The target is a Streptomyces protein of the nuclear transport factor 2 family. Its binding site draws on helices, strands and loops, and mixes nonpolar side chains with many charged ones, especially arginines.

Target sequence: MAETDAAVREAIECELRLLAPEVRRSPELLGSLLHPQFTEFGYSGRRWNRESIVAELTERPVPVRPVTTTGMQGVRLADDLVHLTFDTDHNGRLAHRSSLWRRTGDGWLLWFHQATPFRRPQE

Starting design, a 77-residue minibinder: SLYGEIVMEFFDDLLAEMRADPEVKPEDIKFAEEMKELAKKLNDQEQQGLLEVVLKYLKKMGNPKVLQVFYDNFPEL

A model of the two together, with the target as the first chain:
């Protein structure tokens, strides 16, 4: 079996940690996974950066919904850069997602994320 | 547009939750009804701006069940 690049595996672990409920509930923990220059085009079409995401989570008085992740794939684009693609299901709300993780010091920080909402093909 | 459909579904969910909650005031329901009607006339970009206004309004209401409708329809990640 082909062995996955260690950098890719590490980035995937970071992505899954970012999606974990305990991290998504914690502005401190979630913010610690984001690069200072992080940007995102979110599910709603809103532009986010590290400060605005952390502020939103700090002001969010409601529970975080579970997320199902499928189709995780990764490609190492450079020594310090991994591109991940995957799909998510947020309580029936589907999105294709792309993440760029950068090696920063002794860990990985999320540099860029984009969600593209989609509908299941007609049933 | 897909975004427009998502926005309309949000307003439907929002109004259903508001109308079912006895603590929600008639003026809050009227606000949501007016925003829904306005959204029908807006393009995707303008709808994004409208949703920011709606979110700020919902946060000021201080009703977690109503606010949850917004976050359920528009995950932050």
């Amino acid at each position: 079996m082909a062995e996955t690049d260690a950098a890719v595996r590490e980035a995937i672990e970071c992505e899954l940690r970012l999606l974990a409920p305990e991290v998504r509930r914690s502005p401190e923990l979630l913010g610690s996974l984001l690069h200072p220059q992080f940007t995102e085009f979110g599910y709603s079409g809103r532009r986010w950066n590290r400060e605005s995401i952390v502020a939103e989570l700090t002001e969010r008085p409601v529970p975080v919904r579970p997320v199902t992740t499928t189709g995780m794939q990764g490609v190492r684009l450079a020594d310090d850069l991994v591109h991940l693609t995957f799909d998510t299901d947020h309580n029936g709300r589907l999105a294709h997602r792309s993440s760029l993780w950068r090696r920063t010091g002794d860990g990985w920080l999320l540099w860029f994320h984009q969600a593209t909402p989609f509908r299941r093909p007609q049933e | 547009s897909l975004y427009g459909e998502i926005v309309m579904e949000f307003f439907d969910d929002l109004l259903a939750e508001m109308r079912a909650d006895p603590e929600v005031k008639p003026e809050d329901i009227k606000f949501a009804e007016e925003m829904k009607e306005l959204a029908k006339k807006l393009n995707d970009q303008e709808q994004q701006g409208l949703l920011e206004v709606v979110l700020k309004y919902l946060k000021k209401m201080g009703n977690p069940k109503v606010l949850q409708v917004f976050y359920d329809n528009f995950p932050e990640l």

At the start, binder helix 1 meets target S44, R93, P117 and R119, helix 3 reaches target G45 and E56, and helix 4 follows the target loop from R60 to R65. The binder ends in a short tail, residues 74 to 77, that also contacts the site. All structures and binding outcomes here are computer predictions, not measurements.

## Variant 1: Y3F+D72E+N73H

Y3F+D72E+N73H greatly reduces predicted binding. In the starting design, binder Y3 hydrogen-bonds to the backbone of target S44, binder D72 forms a salt bridge with target R65, and binder N73 hydrogen-bonds to target R93. The variant cannot be placed reliably on the target, so its contacts are unknown, and no one replacement can be blamed.

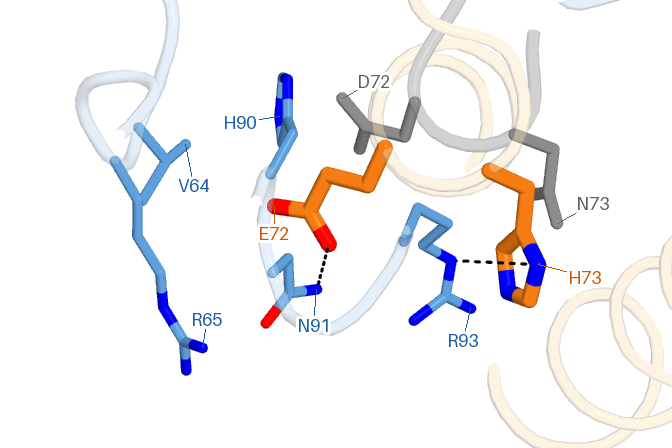
D72E and N73H near target R65, H90 and R93, with old side chains in gray, new ones in orange and target residues in blue. Only one of the repeated predictions is pictured each time, with dashes for its possible hydrogen bonds; the text goes by what most predictions agree on, which may be fewer bonds.

## Variant 2: E76D

The predicted effect of E76D is negative. Binder E76, in the tail, lies against target W48 and forms a salt bridge with target R60. Aspartate keeps the charge on a shorter side chain and may position it less well, but the modelled complex is too uncertain to confirm this.

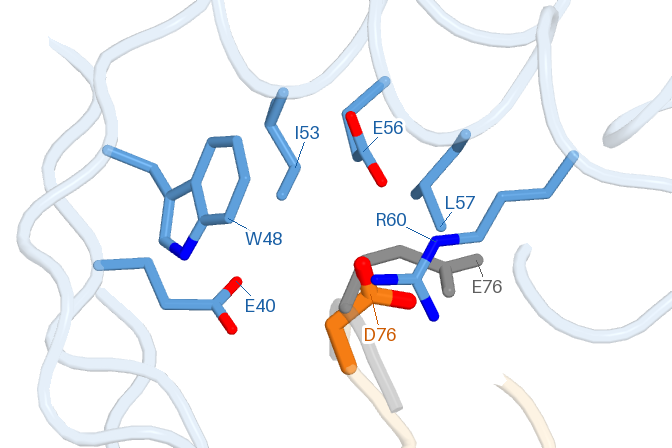
E76D with target E40, W48, E56 and R60.

## Variant 3: E76P

With E76P, predicted binding is essentially unchanged. Proline gives up the salt bridge to target R60 but still touches target W48, and the tail's backbone gains hydrogen bonds to target R24 and E40. These changes may offset each other. The starting design remains the running best.

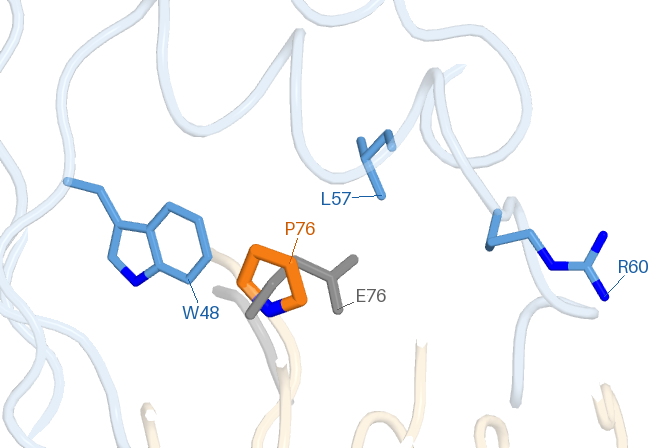
E76P beside target W48, L57 and R60.

## Variant 4: L77M

L77M greatly improves predicted binding and becomes the running best. The binder's terminal leucine touches target L30 and I53, whereas methionine reaches a broader nonpolar cluster of target L18, L34, F38, I53 and L57. Its backbone hydrogen-bonds to target R24 and E40, and binder P75 takes over the bond to target R97.

The longer, flexible side chain probably seats the tail better in this pocket, outweighing some lost contacts along binder helix 4.

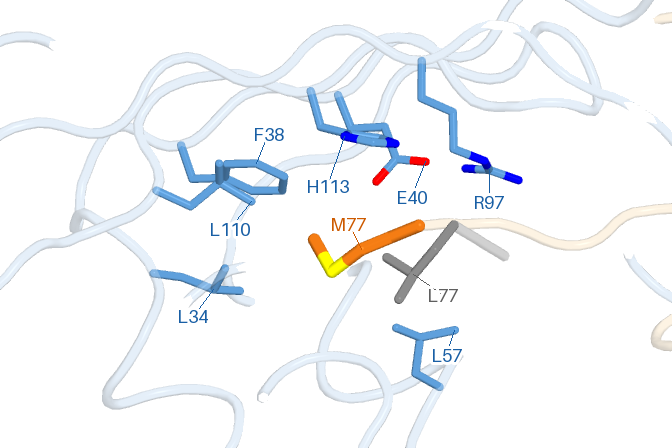
L77M among target L34, F38, E40, L57 and R97.

## Variant 5: D13E

Adding D13E makes the design more likely to bind, by the model, and the replacement is kept. Both acids at this helix 1 position form a salt bridge with target R93. Glutamate's extra methylene may allow a more comfortable geometry, though the contacts alone do not explain the gain.

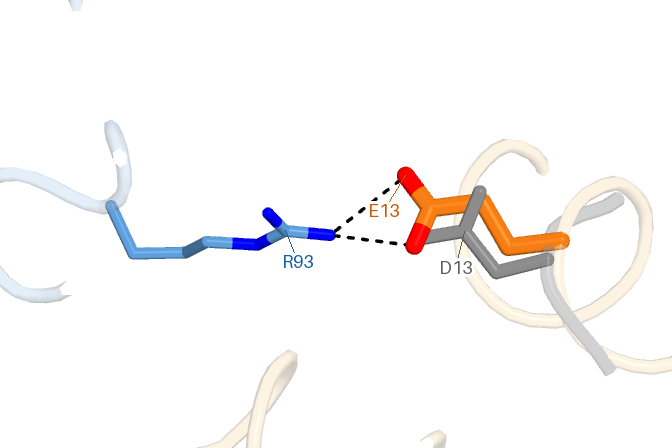
D13E next to target R93.

## Variant 6: F74I

Under F74I, predicted binding falls sharply. Binder F74, at the start of the tail, rests against target Y43 and S44. Isoleucine keeps the S44 contact and a backbone hydrogen bond to target R60, but loses Y43, while binder M77 loses target L18, L34 and H113. The aromatic ring may both cover Y43 and help position the tail.

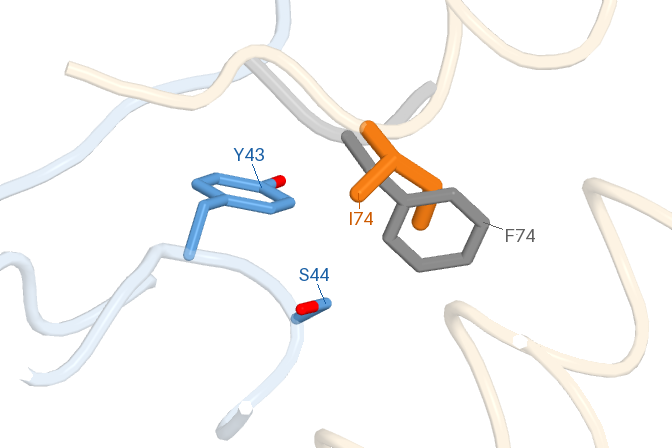
F74I with target Y43 and S44.

## Variant 7: L55K+P75F+M77I

L55K+P75F+M77I leaves predicted binding about the same. Binder K55, in helix 3, gains a salt bridge with target E56 but sits near the like charge of target R46. Binder F75 picks up target L19, R24 and V67 in place of Y43 and R93, and binder I77 occupies much the same pocket as methionine.

Gains and losses may cancel, but their separate effects are unknown. The running best still carries only D13E+L77M.

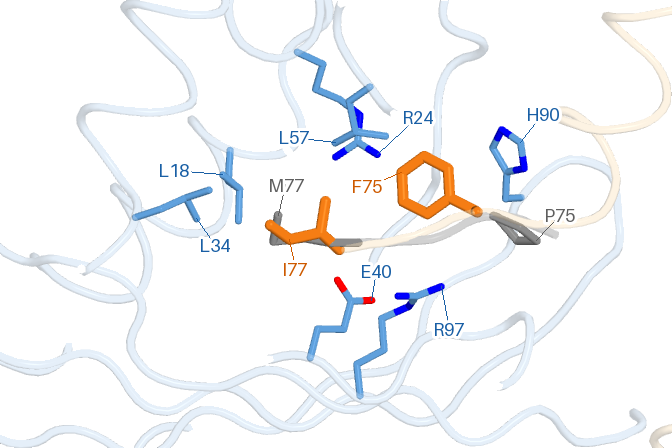
M77I and P75F amid target L18, R24, L34, L57 and H90.

## Variant 8: F74Q

F74Q has a strongly negative predicted effect. Like isoleucine, glutamine retains target S44 and the backbone bond to target R60 while losing target Y43. Binder K59 also loses its salt bridge with target E56. Since a branched nonpolar side chain and a polar one both fall far short, the flat ring itself seems to matter.

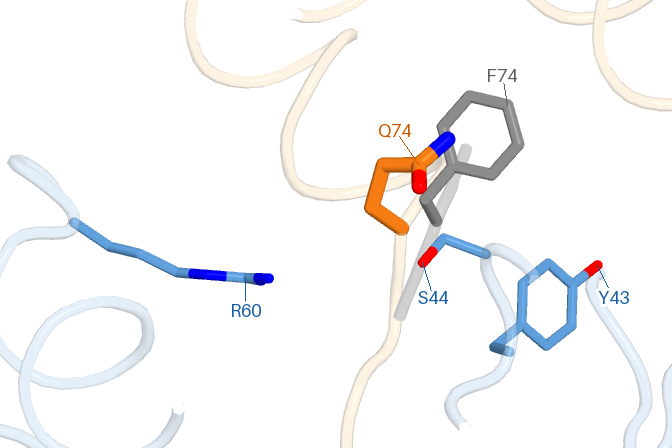
F74Q near target Y43, S44 and R60.

## Variant 9: M35K+M61I+P75F

With M35K+M61I+P75F, predicted binding is improved, and all three replacements join the running best. Binder positions 35, in helix 2, and 61, in helix 3, make no lasting contact with the target before or after. At position 75, proline touches target Y43, H90 and R93, while the larger phenylalanine spans target L19, R24, V67 and H90 and keeps the backbone bond to target R97.

Burial of the ring is a plausible contribution. However, P75F makes the same contacts in variant 7 without a net gain, and the other two replacements could act through the binder's fold, so the credit belongs to the set.

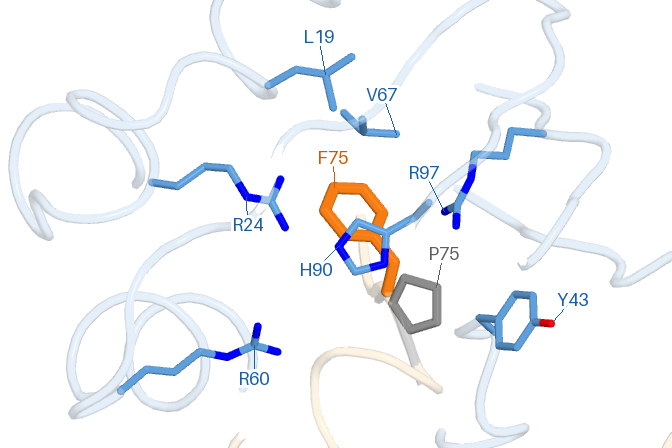
P75F among target L19, R24, V67, H90 and R97.

## Variant 10: E76L

E76L reduces predicted binding. In the running best, binder E76 hydrogen-bonds to target S44 and to the backbone of target Y43 and S44, despite lying near the like charge of target E40. Leucine cannot make those bonds and turns toward target I53, E56 and L57, while binder F75 loses its bond to target R97.

Nonpolar contact apparently does not repay the loss. The neutral result for proline comes from an earlier design with a differently seated tail, so the value of glutamate may depend on its neighbours.

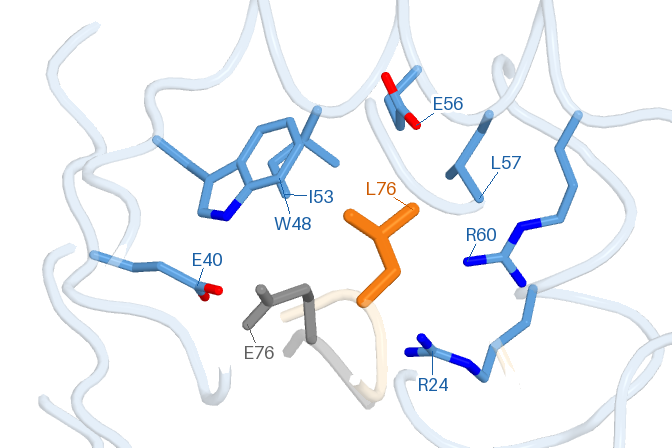
E76L with target E40, W48, I53, E56 and L57.

## Variant 11: L2N

L2N makes the design far less likely to bind, by the model. Binder L2, near the start of helix 1, nestles against target P117, F118 and R119, whereas asparagine only grazes P117 and R119. A small polar amide is probably a poor match for the nonpolar surface of this loop.

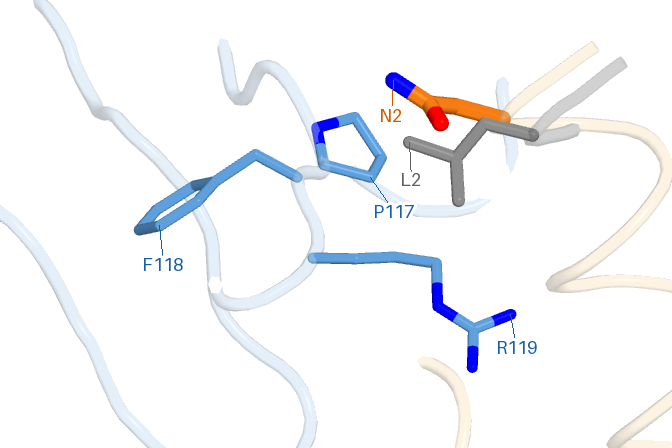
L2N beside target P117, F118 and R119.

## Variant 12: N73W

For N73W, predicted binding is much reduced. Binder N73, at the end of helix 4, hydrogen-bonds to target R93. Tryptophan lies against that arginine without the bond, and binder M77 loses contact with target L57. This suggests that a compact hydrogen-bond acceptor serves better here than a bulky ring.

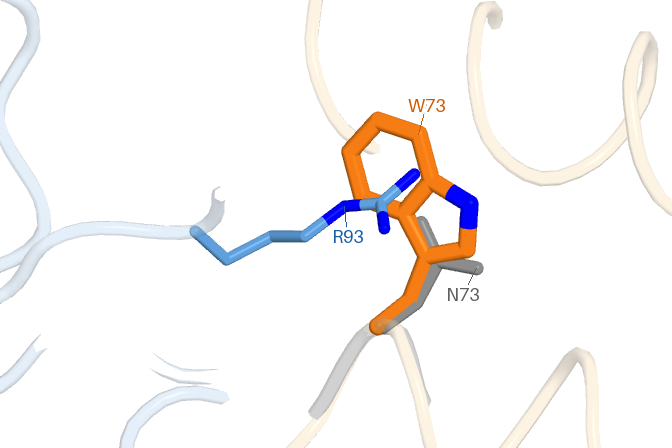
N73W next to target R93.

## Variant 13: Q68I

The predicted effect of Q68I is strongly negative. Binder Q68, in helix 4, touches target V62. Isoleucine might seem a natural partner for valine, but it branches close to the backbone and lacks glutamine's polar tip. Either difference could matter; with no dependable structure for the variant, the cause stays open.

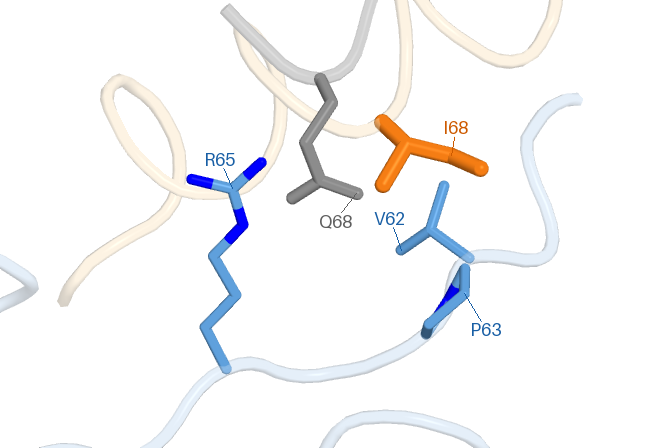
Q68I with target V62, P63 and R65.

## Variant 14: Y3F

On its own, Y3F reduces predicted binding. Phenylalanine still touches target S44 but lacks the hydroxyl that bonds to its backbone, which points to that hydrogen bond as useful. The drop is smaller than in variant 1, although the two are built on different designs.

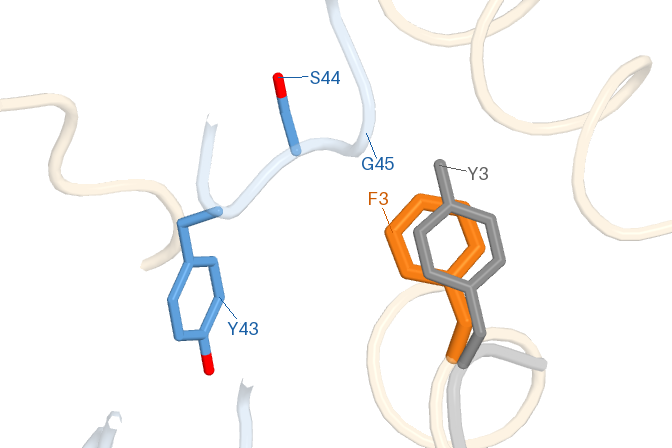
Y3F near target Y43, S44 and G45.

## Variant 15: L67N

L67N brings a large drop in predicted binding. Binder L67, in helix 4, rests on target P61. Asparagine loses that contact and only brushes target R60, and binder D72 loses contact with target N91. Leucine probably suits the nonpolar proline ring, and asparagine is also less favorable within a helix.

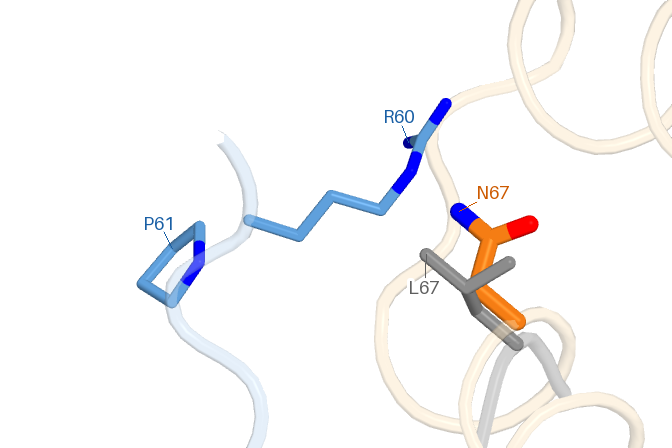
L67N beside target R60 and P61.

## Variant 16: Y3N

With Y3N, the design is less likely to bind, by the model. Asparagine loses both the contact and the hydrogen bond with target S44 and just skims target P117. A new salt bridge between binder E52 and target R46 does not compensate. Together with Y3F, this suggests that the position needs both tyrosine's reach and its hydroxyl.

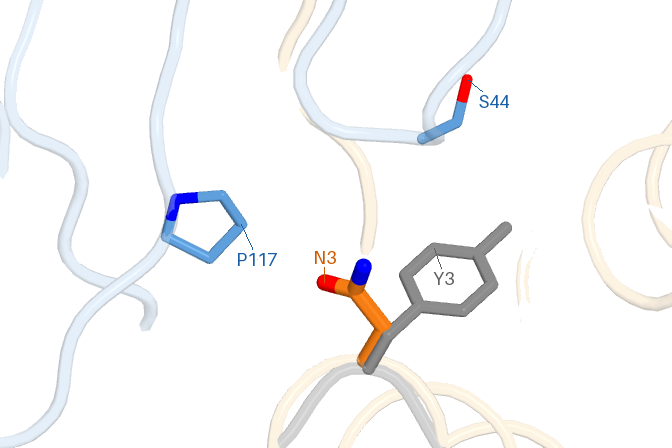
Y3N with target S44 and P117.

## What the target wants from a binder

The best design overall is variant 9, which carries D13E+M35K+M61I+P75F+L77M. Its predicted binding is greatly improved over the start, and its interface is modelled with confidence.

Final sequence: SLYGEIVMEFFDELLAEMRADPEVKPEDIKFAEEKKELAKKLNDQEQQGLLEVVLKYLKKIGNPKVLQVFYDNFFEM

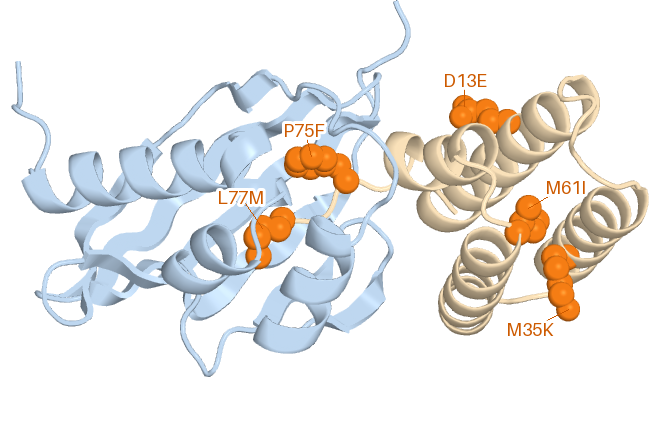
The final complex, with the target in pale blue, the binder in pale orange and side chains that differ from the start as orange spheres.

The predictions favor a closely fitted tail. Methionine at binder position 77 fills the pocket of target L18, L34, F38, I53 and L57, and phenylalanine at 74 covers target Y43. With the tail seated this way, glutamate at 76 bonds to target Y43 and S44. Phenylalanine at 75 fits beside target L19 and V67, though its benefit is seen only in combination.

Along the binder's helices, they favor leucine at 2 and 67 against target P117 and P61, tyrosine at 3 for the backbone of target S44, and glutamine at 68 beside target V62. Target R93 is best served by glutamate at 13 and asparagine at 73.

They argue against small polar side chains at binder positions 2 and 67, and against losing the ring at 74 or the tyrosine hydroxyl at 3. Shortening the acid at 76 is also unfavorable in the starting design. Added hydrophobicity is no general remedy: Q68I, N73W and E76L each trade a polar side chain for a more nonpolar one, and each reduces predicted binding.